# Nanobody replacements against ALG13

The target is the UDP-N-acetylglucosamine transferase subunit ALG13 from Mucorales.

Target sequence: MSLFVTVGSTGFDDLIQQTTSREFVLSAVKNGFKRIQFQYGASEPIFIHNLQAYDGPPLDIDGYKYKNSITEDMNKADVIISHAGSGTILQALRLNNKKIIVVINSSLMDNHQCELANAMATEGYVICNELSELMDTIKTIHQTDLKPFPKPNPQIFASIVNEQMGFPL

Starting nanobody, numbered sequentially: EVQLVESGGGLVQPGGSLRLSCAASDYTISDLRIGWYRQAPGKGREFVAAINVFDLKQYADSVKGRFTISRDNSKNTVYLQMNSLRAEDTAVYYCAARDYDGYDYDYWGQGTQVTVSS

This is the structural model for those sequences.
Amino acid sequence: MSLFVTVGSTGFDDLIQQTTSREFVLSAVKNGFKRIQFQYGASEPIFIHNLQAYDGPPLDIDGYKYKNSITEDMNKADVIISHAGSGTILQALRLNNKKIIVVINSSLMDNHQCELANAMATEGYVICNELSELMDTIKTIHQTDLKPFPKPNPQIFASIVNEQMGFPL
Amino acid sequence: EVQLVESGGGLVQPGGSLRLSCAASDYTISDLRIGWYRQAPGKGREFVAAINVFDLKQYADSVKGRFTISRDNSKNTVYLQMNSLRAEDTAVYYCAARDYDGYDYDYWGQGTQVTVSS
Repeated sequence: MSLFVTVGSTGFDDLIQQTTSREFVLSAVKNGFKRIQFQYGASEPIFIHNLQAYDGPPLDIDGYKYKNSITEDMNKADVIISHAGSGTILQALRLNNKKIIVVINSSLMDNHQCELANAMATEGYVICNELSELMDTIKTIHQTDLKPFPKPNPQIFASIVNEQMGFPL
Repeated sequence: EVQLVESGGGLVQPGGSLRLSCAASDYTISDLRIGWYRQAPGKGREFVAAINVFDLKQYADSVKGRFTISRDNSKNTVYLQMNSLRAEDTAVYYCAARDYDGYDYDYWGQGTQVTVSS
């Protein structure tokens, strides 16, 4: 399996810290991951420090600060760990056959920022995690089946998103 | 176009050492993931070692503790130090390069022969 971690241009220091930790990478290797690709944004200092100090099991770990498009990284991944950016979540959902973990920090985010992630998780399209849950989720993700996100009917898609976001039809 | 040139292969006795070099031209090696692969007669190409732009190093289990990969950016060159060589290390050794944000090795050297024989 291949894992893609994306945190947007502004970064997500705690997510990068955890996903580049020895413990997390060891768990990923034990659970069948062969590669982890990172889009780390403004969390670059944490990413570089942790990779240069890394002394755990061999794994293909690479990353970049920013690209014009993350679509290829998402397409190549079996599992996507994403920050709670609405555009990033929707982009990942459109790719079908992806296991999507959205990491939130409900103590730092307002209710509006969490609403899409929570709505998609309630419908079974994504896994929504607090950071503290991510280690347990990565251990079982290969056994977790998510509901495919409906794409063939734009009116049904728009209705699902609008109802969950509170937008009128 | 990235050009990769391997050197440092040869004939060596069991227990001996060799240092392979992979020199890059028309590209900065610090922007690449560099891998060493080998192919014995009648076998498929197998992974040996790799180094990425962050100096994260990987080794195949068969070479771990005996081989060391390193990079010299001032010489635009990656090295594979091979110690405690064994007959099973006999192969053509290839250097390959991949962009730091890529997935496939797009550039391959022509290979250098390593023969370990008593």

Every structure and outcome here is a computed prediction; none was measured.

## CDR2 and the hydrophobic patch

In the starting design, the first reference, binder Phe54 rests against the target's helical residues Phe47, Ile48 and Leu51. How would binding shift if CDR2 took on F54W?

Result: It would likely weaken sharply. No reliable pose emerges, perhaps because the larger indole does not fit this patch.

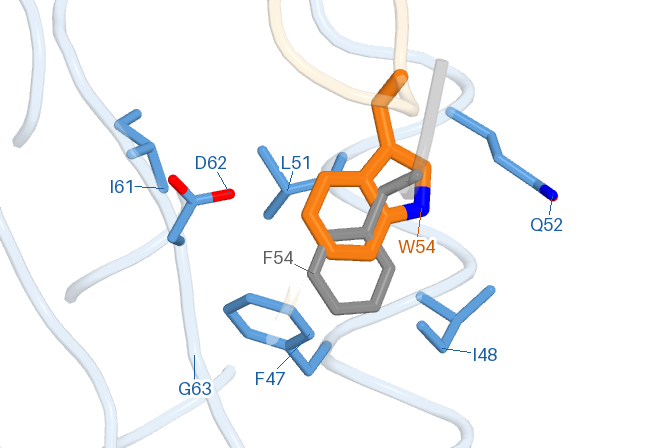
F54W beside target Phe47, Ile48 and Leu51, with the old side chain gray, the new orange and the target's residues blue. The close-ups each come from a single predicted structure, whose polar contacts are dashed; the text follows the consensus of the predictions, so the two can differ.

Binder Arg33 in CDR1 forms a salt bridge with target Asp60, while Leu56 in CDR2 touches target Tyr54 and Ile61. Will the target be bound less tightly after R33P+L56I?

Result: Yes, far less tightly, the model predicts, and the binder's placement is uncertain. The lost charge, proline's backbone constraint or isoleucine's branching could each be responsible.

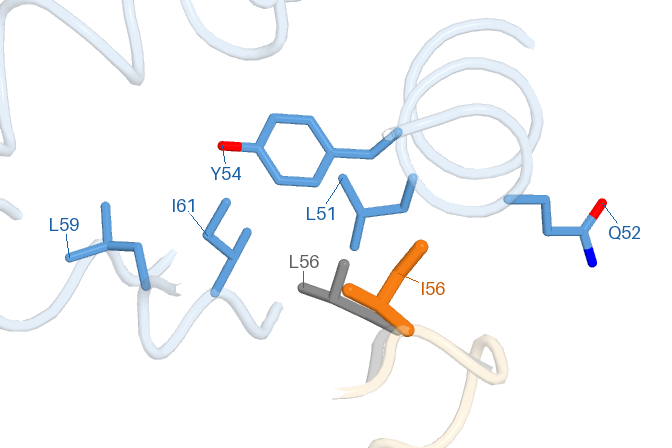
L56I overlaid on the reference pose, near target Tyr54 and Ile61.

Binder Phe54 still meets target Phe47, Ile48 and Leu51. Does F54I reduce affinity?

Result: Yes, predicted affinity falls steeply, with no trustworthy pose. Isoleucine is also hydrophobic, which suggests that shape matters here.

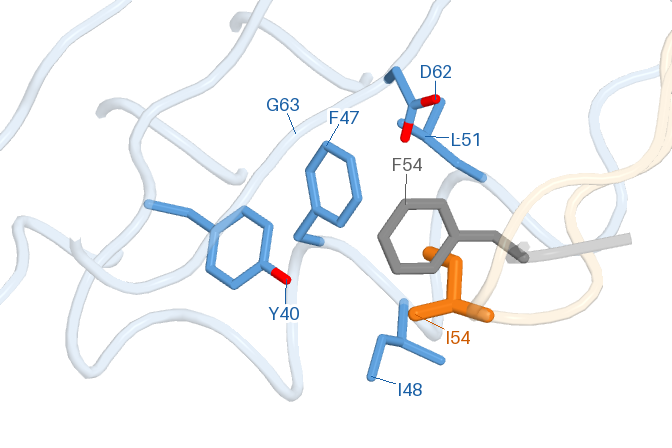
F54I beside target Phe47, Ile48 and Leu51.

Say what F54L, replacing the ring on that same patch, does to the interaction.

Result: It greatly loosens the modelled interaction, leaving no dependable pose. Leucine lacks isoleucine's beta branch yet also fares badly, so a flat ring probably matters. The starting design remains the reference.

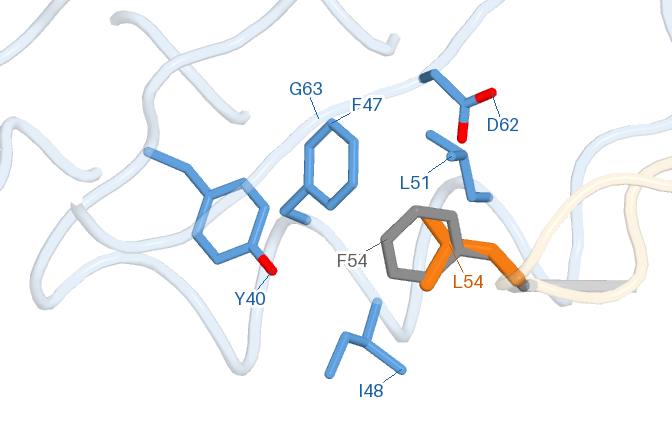
F54L overlaid on the reference pose, near target Phe47, Ile48 and Leu51.

## Across CDR2 and CDR3

Binder Gln58 in CDR2 touches target Pro58 and Leu59, hydrogen bonding to the latter's backbone. Asp101 in CDR3 lies against target Tyr64 and Lys67. If the reference acquires Q58N+D101S, which way would binding move?

Result: Upward, most likely, and this design becomes the reference. Asn58 keeps the Leu59 bond, Ser101 touches Lys67 and makes backbone hydrogen bonds with target Gln37 and Lys67, and binder Phe54 gains contact with target Tyr40. Smaller side chains may let the loops settle better, though neither replacement can be credited alone.

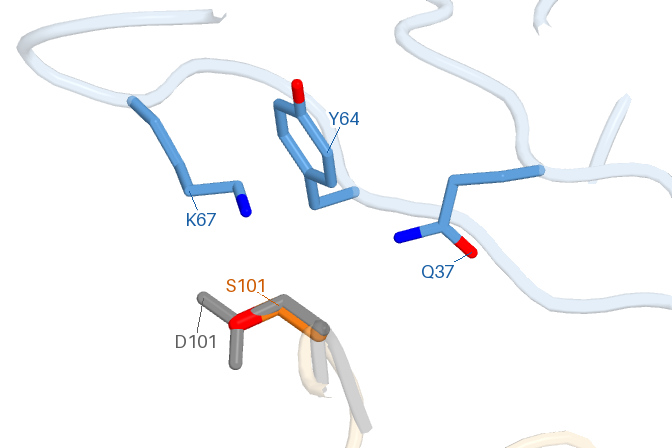
D101S beside target Gln37, Tyr64 and Lys67.

In CDR3, Arg98 forms salt bridges with target Asp60 and Asp62, close to the like-charged target Arg35. Binder Tyr103 lies against target Arg35, Gln37, Glu72, Asp73 and Lys76, hydrogen bonding to Asp73. Suppose R98Q+Y103F is swapped in. Would that be an upgrade for binding?

Result: No, a large predicted downgrade, without a credible pose. Losing the charge, the hydroxyl or both probably removes important polar anchoring.

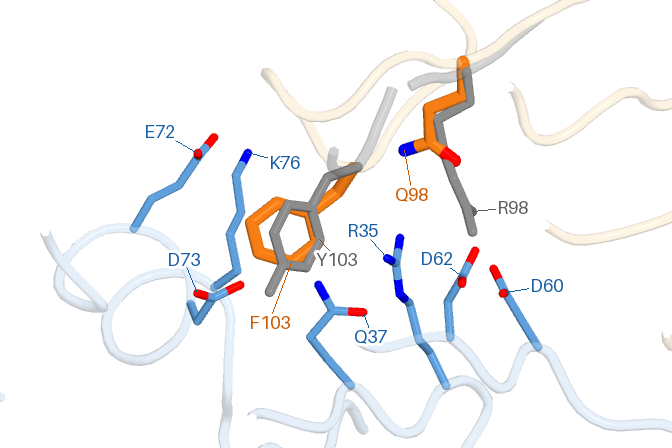
R98Q+Y103F overlaid on the reference pose, near target Asp60, Asp62 and Asp73.

Tyr100 in CDR3 only grazes target Asp62, Gly63 and Tyr64. How would binding shift with Y100L?

Result: It would likely weaken. Leu100 makes a backbone hydrogen bond with target Gln37, but binder Tyr103 loses its packing and hydrogen bond with target Asp73. The cost may therefore arise further along the loop.

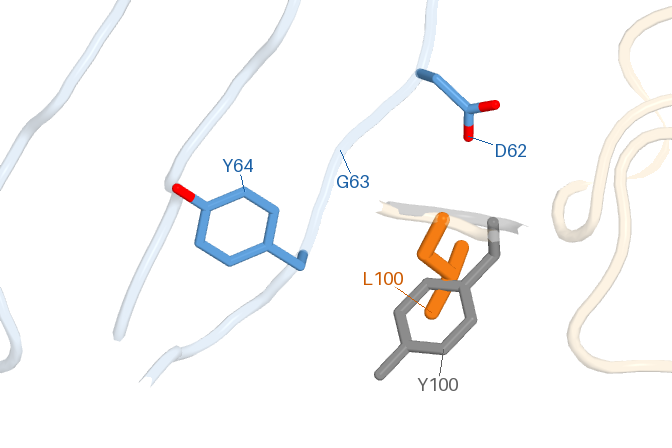
Y100L beside target Asp62, Gly63 and Tyr64.

Binder Phe54 now contacts target Tyr40 and Gly63 as well as Phe47, Ile48 and Leu51. Will the target be bound less tightly after F54S?

Result: Yes, much weaker binding is expected, and the model cannot settle on a pose. Small, polar serine presumably leaves the hydrophobic patch uncovered.

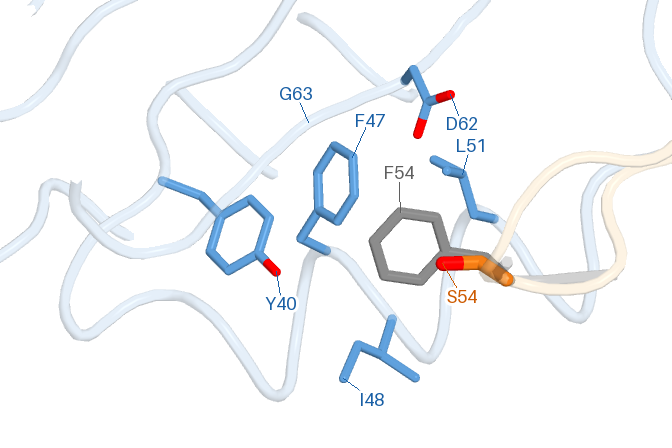
F54S overlaid on the reference pose, near target Tyr40, Phe47, Ile48 and Leu51.

Binder Tyr103 still spans target Arg35, Gln37, Glu72, Asp73 and Lys76, with its hydrogen bond to Asp73. Does Y103W reduce affinity?

Result: No, it raises predicted affinity, giving a new reference. Trp103 keeps those contacts, reaches target Ser2 and Ala77, and adds a backbone hydrogen bond with Arg35. Indole probably suits this site by covering more surface while still donating a hydrogen bond. Elsewhere, binder Arg33 gains packing against target Asp60 and binder Tyr100 gains a backbone bond with Gln37, although binder Asp104 nears the like-charged Glu72.

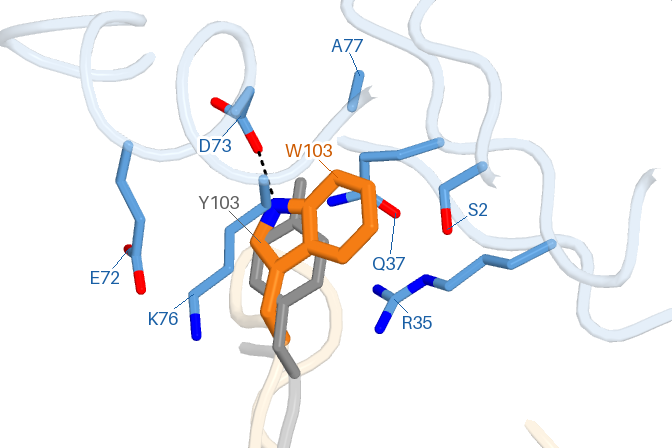
Y103W among target Ser2, Arg35, Asp73, Lys76 and Ala77.

Binder Tyr100 now leans on target Tyr64 and has that backbone bond with Gln37. If the reference acquires Y100P, which way would binding move?

Result: Upward, most likely, and the replacement is carried forward. Pro100 keeps the Gln37 bond but gives up Tyr64. The contacts do not explain the gain; proline may stiffen CDR3 in a useful shape.

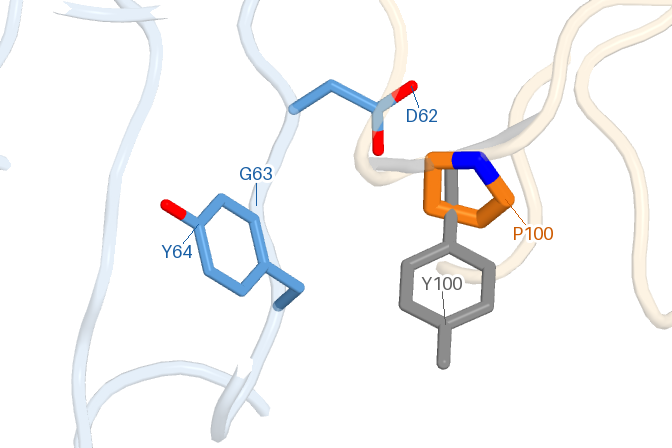
Y100P beside target Asp62, Gly63 and Tyr64.

Binder Pro100 meets the target through its backbone bond with Gln37. Say what P100L does to the interaction.

Result: It loosens the predicted interaction, so Pro100 stays. Leu100 touches target Tyr64 but loses the bond. Leucine also trails tyrosine even when it has that bond, so loop shape may be the better explanation.

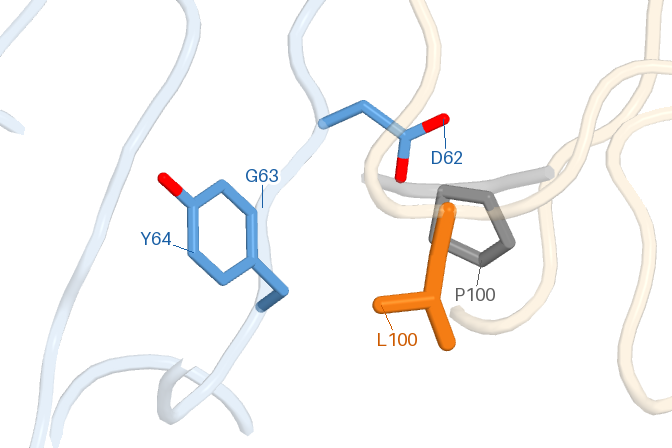
P100L beside target Asp62, Gly63 and Tyr64.

## CDR2 around target Ile61

Binder Phe54 covers target Phe47, Ile48 and Leu51, and binder Leu56 touches target Tyr54 and Ile61. Suppose F54D+L56I is swapped in. Would that be an upgrade?

Result: No, a severe computed downgrade, with no reliable placement. A carboxylate probably suits the hydrophobic patch poorly, but its effect cannot be separated from that of L56I.

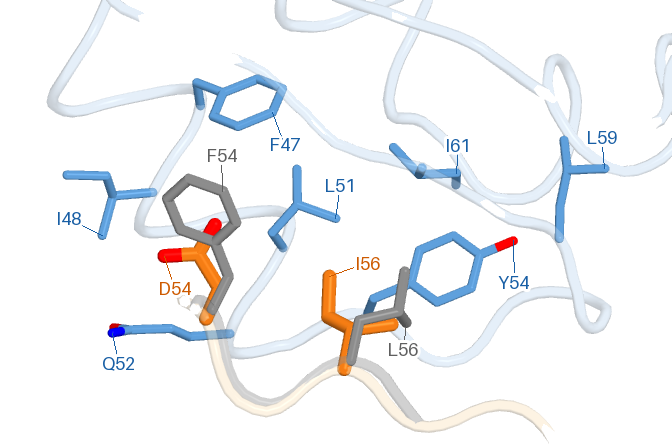
F54D+L56I overlaid on the reference pose, near target Phe47, Leu51, Tyr54 and Ile61.

Asn52 in CDR2 hydrogen bonds to the backbone of target Ile61, in a strand. How would binding shift with N52H?

Result: It would likely weaken greatly. His52 instead touches and hydrogen bonds to target Asp62, while binder Leu56 trades target Ile61 for Leu51. The bulkier ring may push CDR2 out of position.

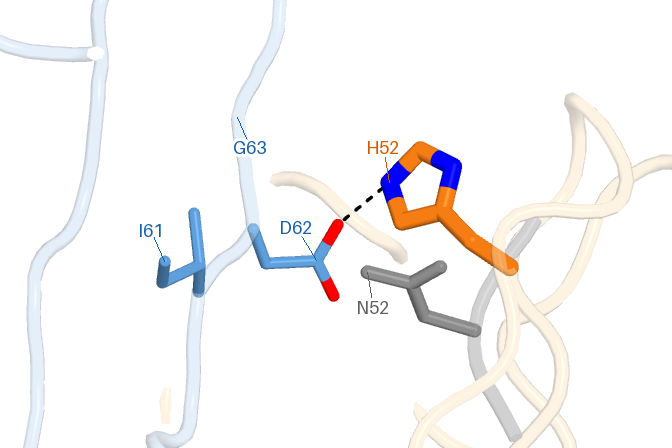
N52H beside target Ile61, Asp62 and Gly63.

The reference retains Asn52 and its bond to target Ile61. Will the target be bound less tightly after N52G?

Result: Yes, less tightly in the prediction. Gly52 makes no lasting contact, although binder Pro100 gains contact with target Asp62 and binder Ser101 a backbone bond with target Gln37. The loss is milder than with histidine, suggesting that a gap costs less than crowding.

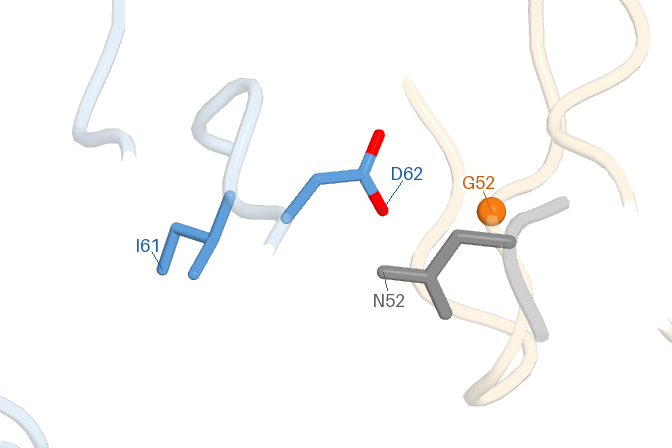
N52G beside target Ile61 and Asp62.

Binder Leu56 rests on target Tyr54 and Ile61, and Gly102 in CDR3 makes a backbone hydrogen bond with target Arg35. Does L56K+G102E reduce affinity?

Result: Yes, predicted affinity drops heavily, and the reference stands. Lys56 touches target Gln52 and bonds to the backbones of target Gln52 and Tyr54, leaving Ile61. Glu102 keeps the Arg35 bond but sits near target Glu72. Lost hydrophobic packing, charge repulsion or both may be responsible.

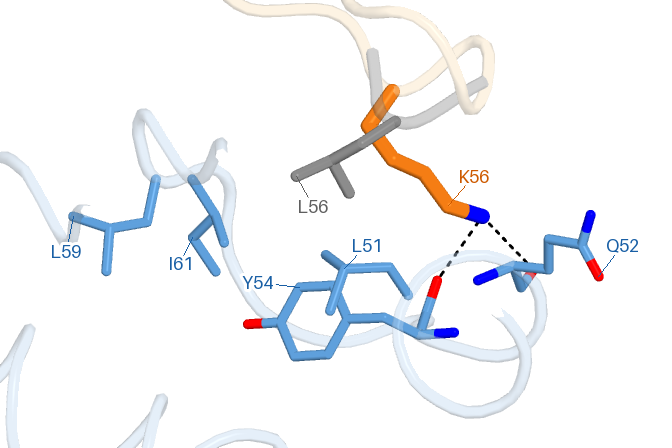
L56K beside target Gln52, Tyr54 and Ile61.

## The whole interface

The best design carries Q58N+Y100P+D101S+Y103W. It is predicted to bind far better than the starting nanobody, with a confidently modelled interface.

Final sequence: EVQLVESGGGLVQPGGSLRLSCAASDYTISDLRIGWYRQAPGKGREFVAAINVFDLKNYADSVKGRFTISRDNSKNTVYLQMNSLRAEDTAVYYCAARDPSGWDYDYWGQGTQVTVSS

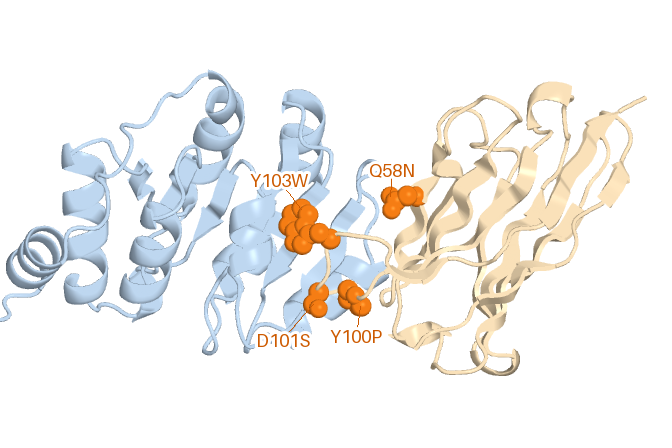
The final complex, with the target pale blue, the binder pale orange and the side chains that differ from the start as orange spheres.

In CDR2, the predictions favor phenylalanine at 54 on the hydrophobic helix patch and asparagine at 52 against the backbone of target Ile61. In CDR3, they favor rigid proline at 100 and tryptophan at 103, a broad ring that can hydrogen bond to target Asp73. The small polar binder residues Asn58 and Ser101 are favored as a pair.

The best design also keeps Arg33 and Arg98 facing the target's acidic strand, hydrophobic Leu56 and compact Gly102, though these are tested only in combined replacements. The predictions argue against larger, aliphatic or polar side chains at 54, histidine or glycine at 52, and leucine at 100.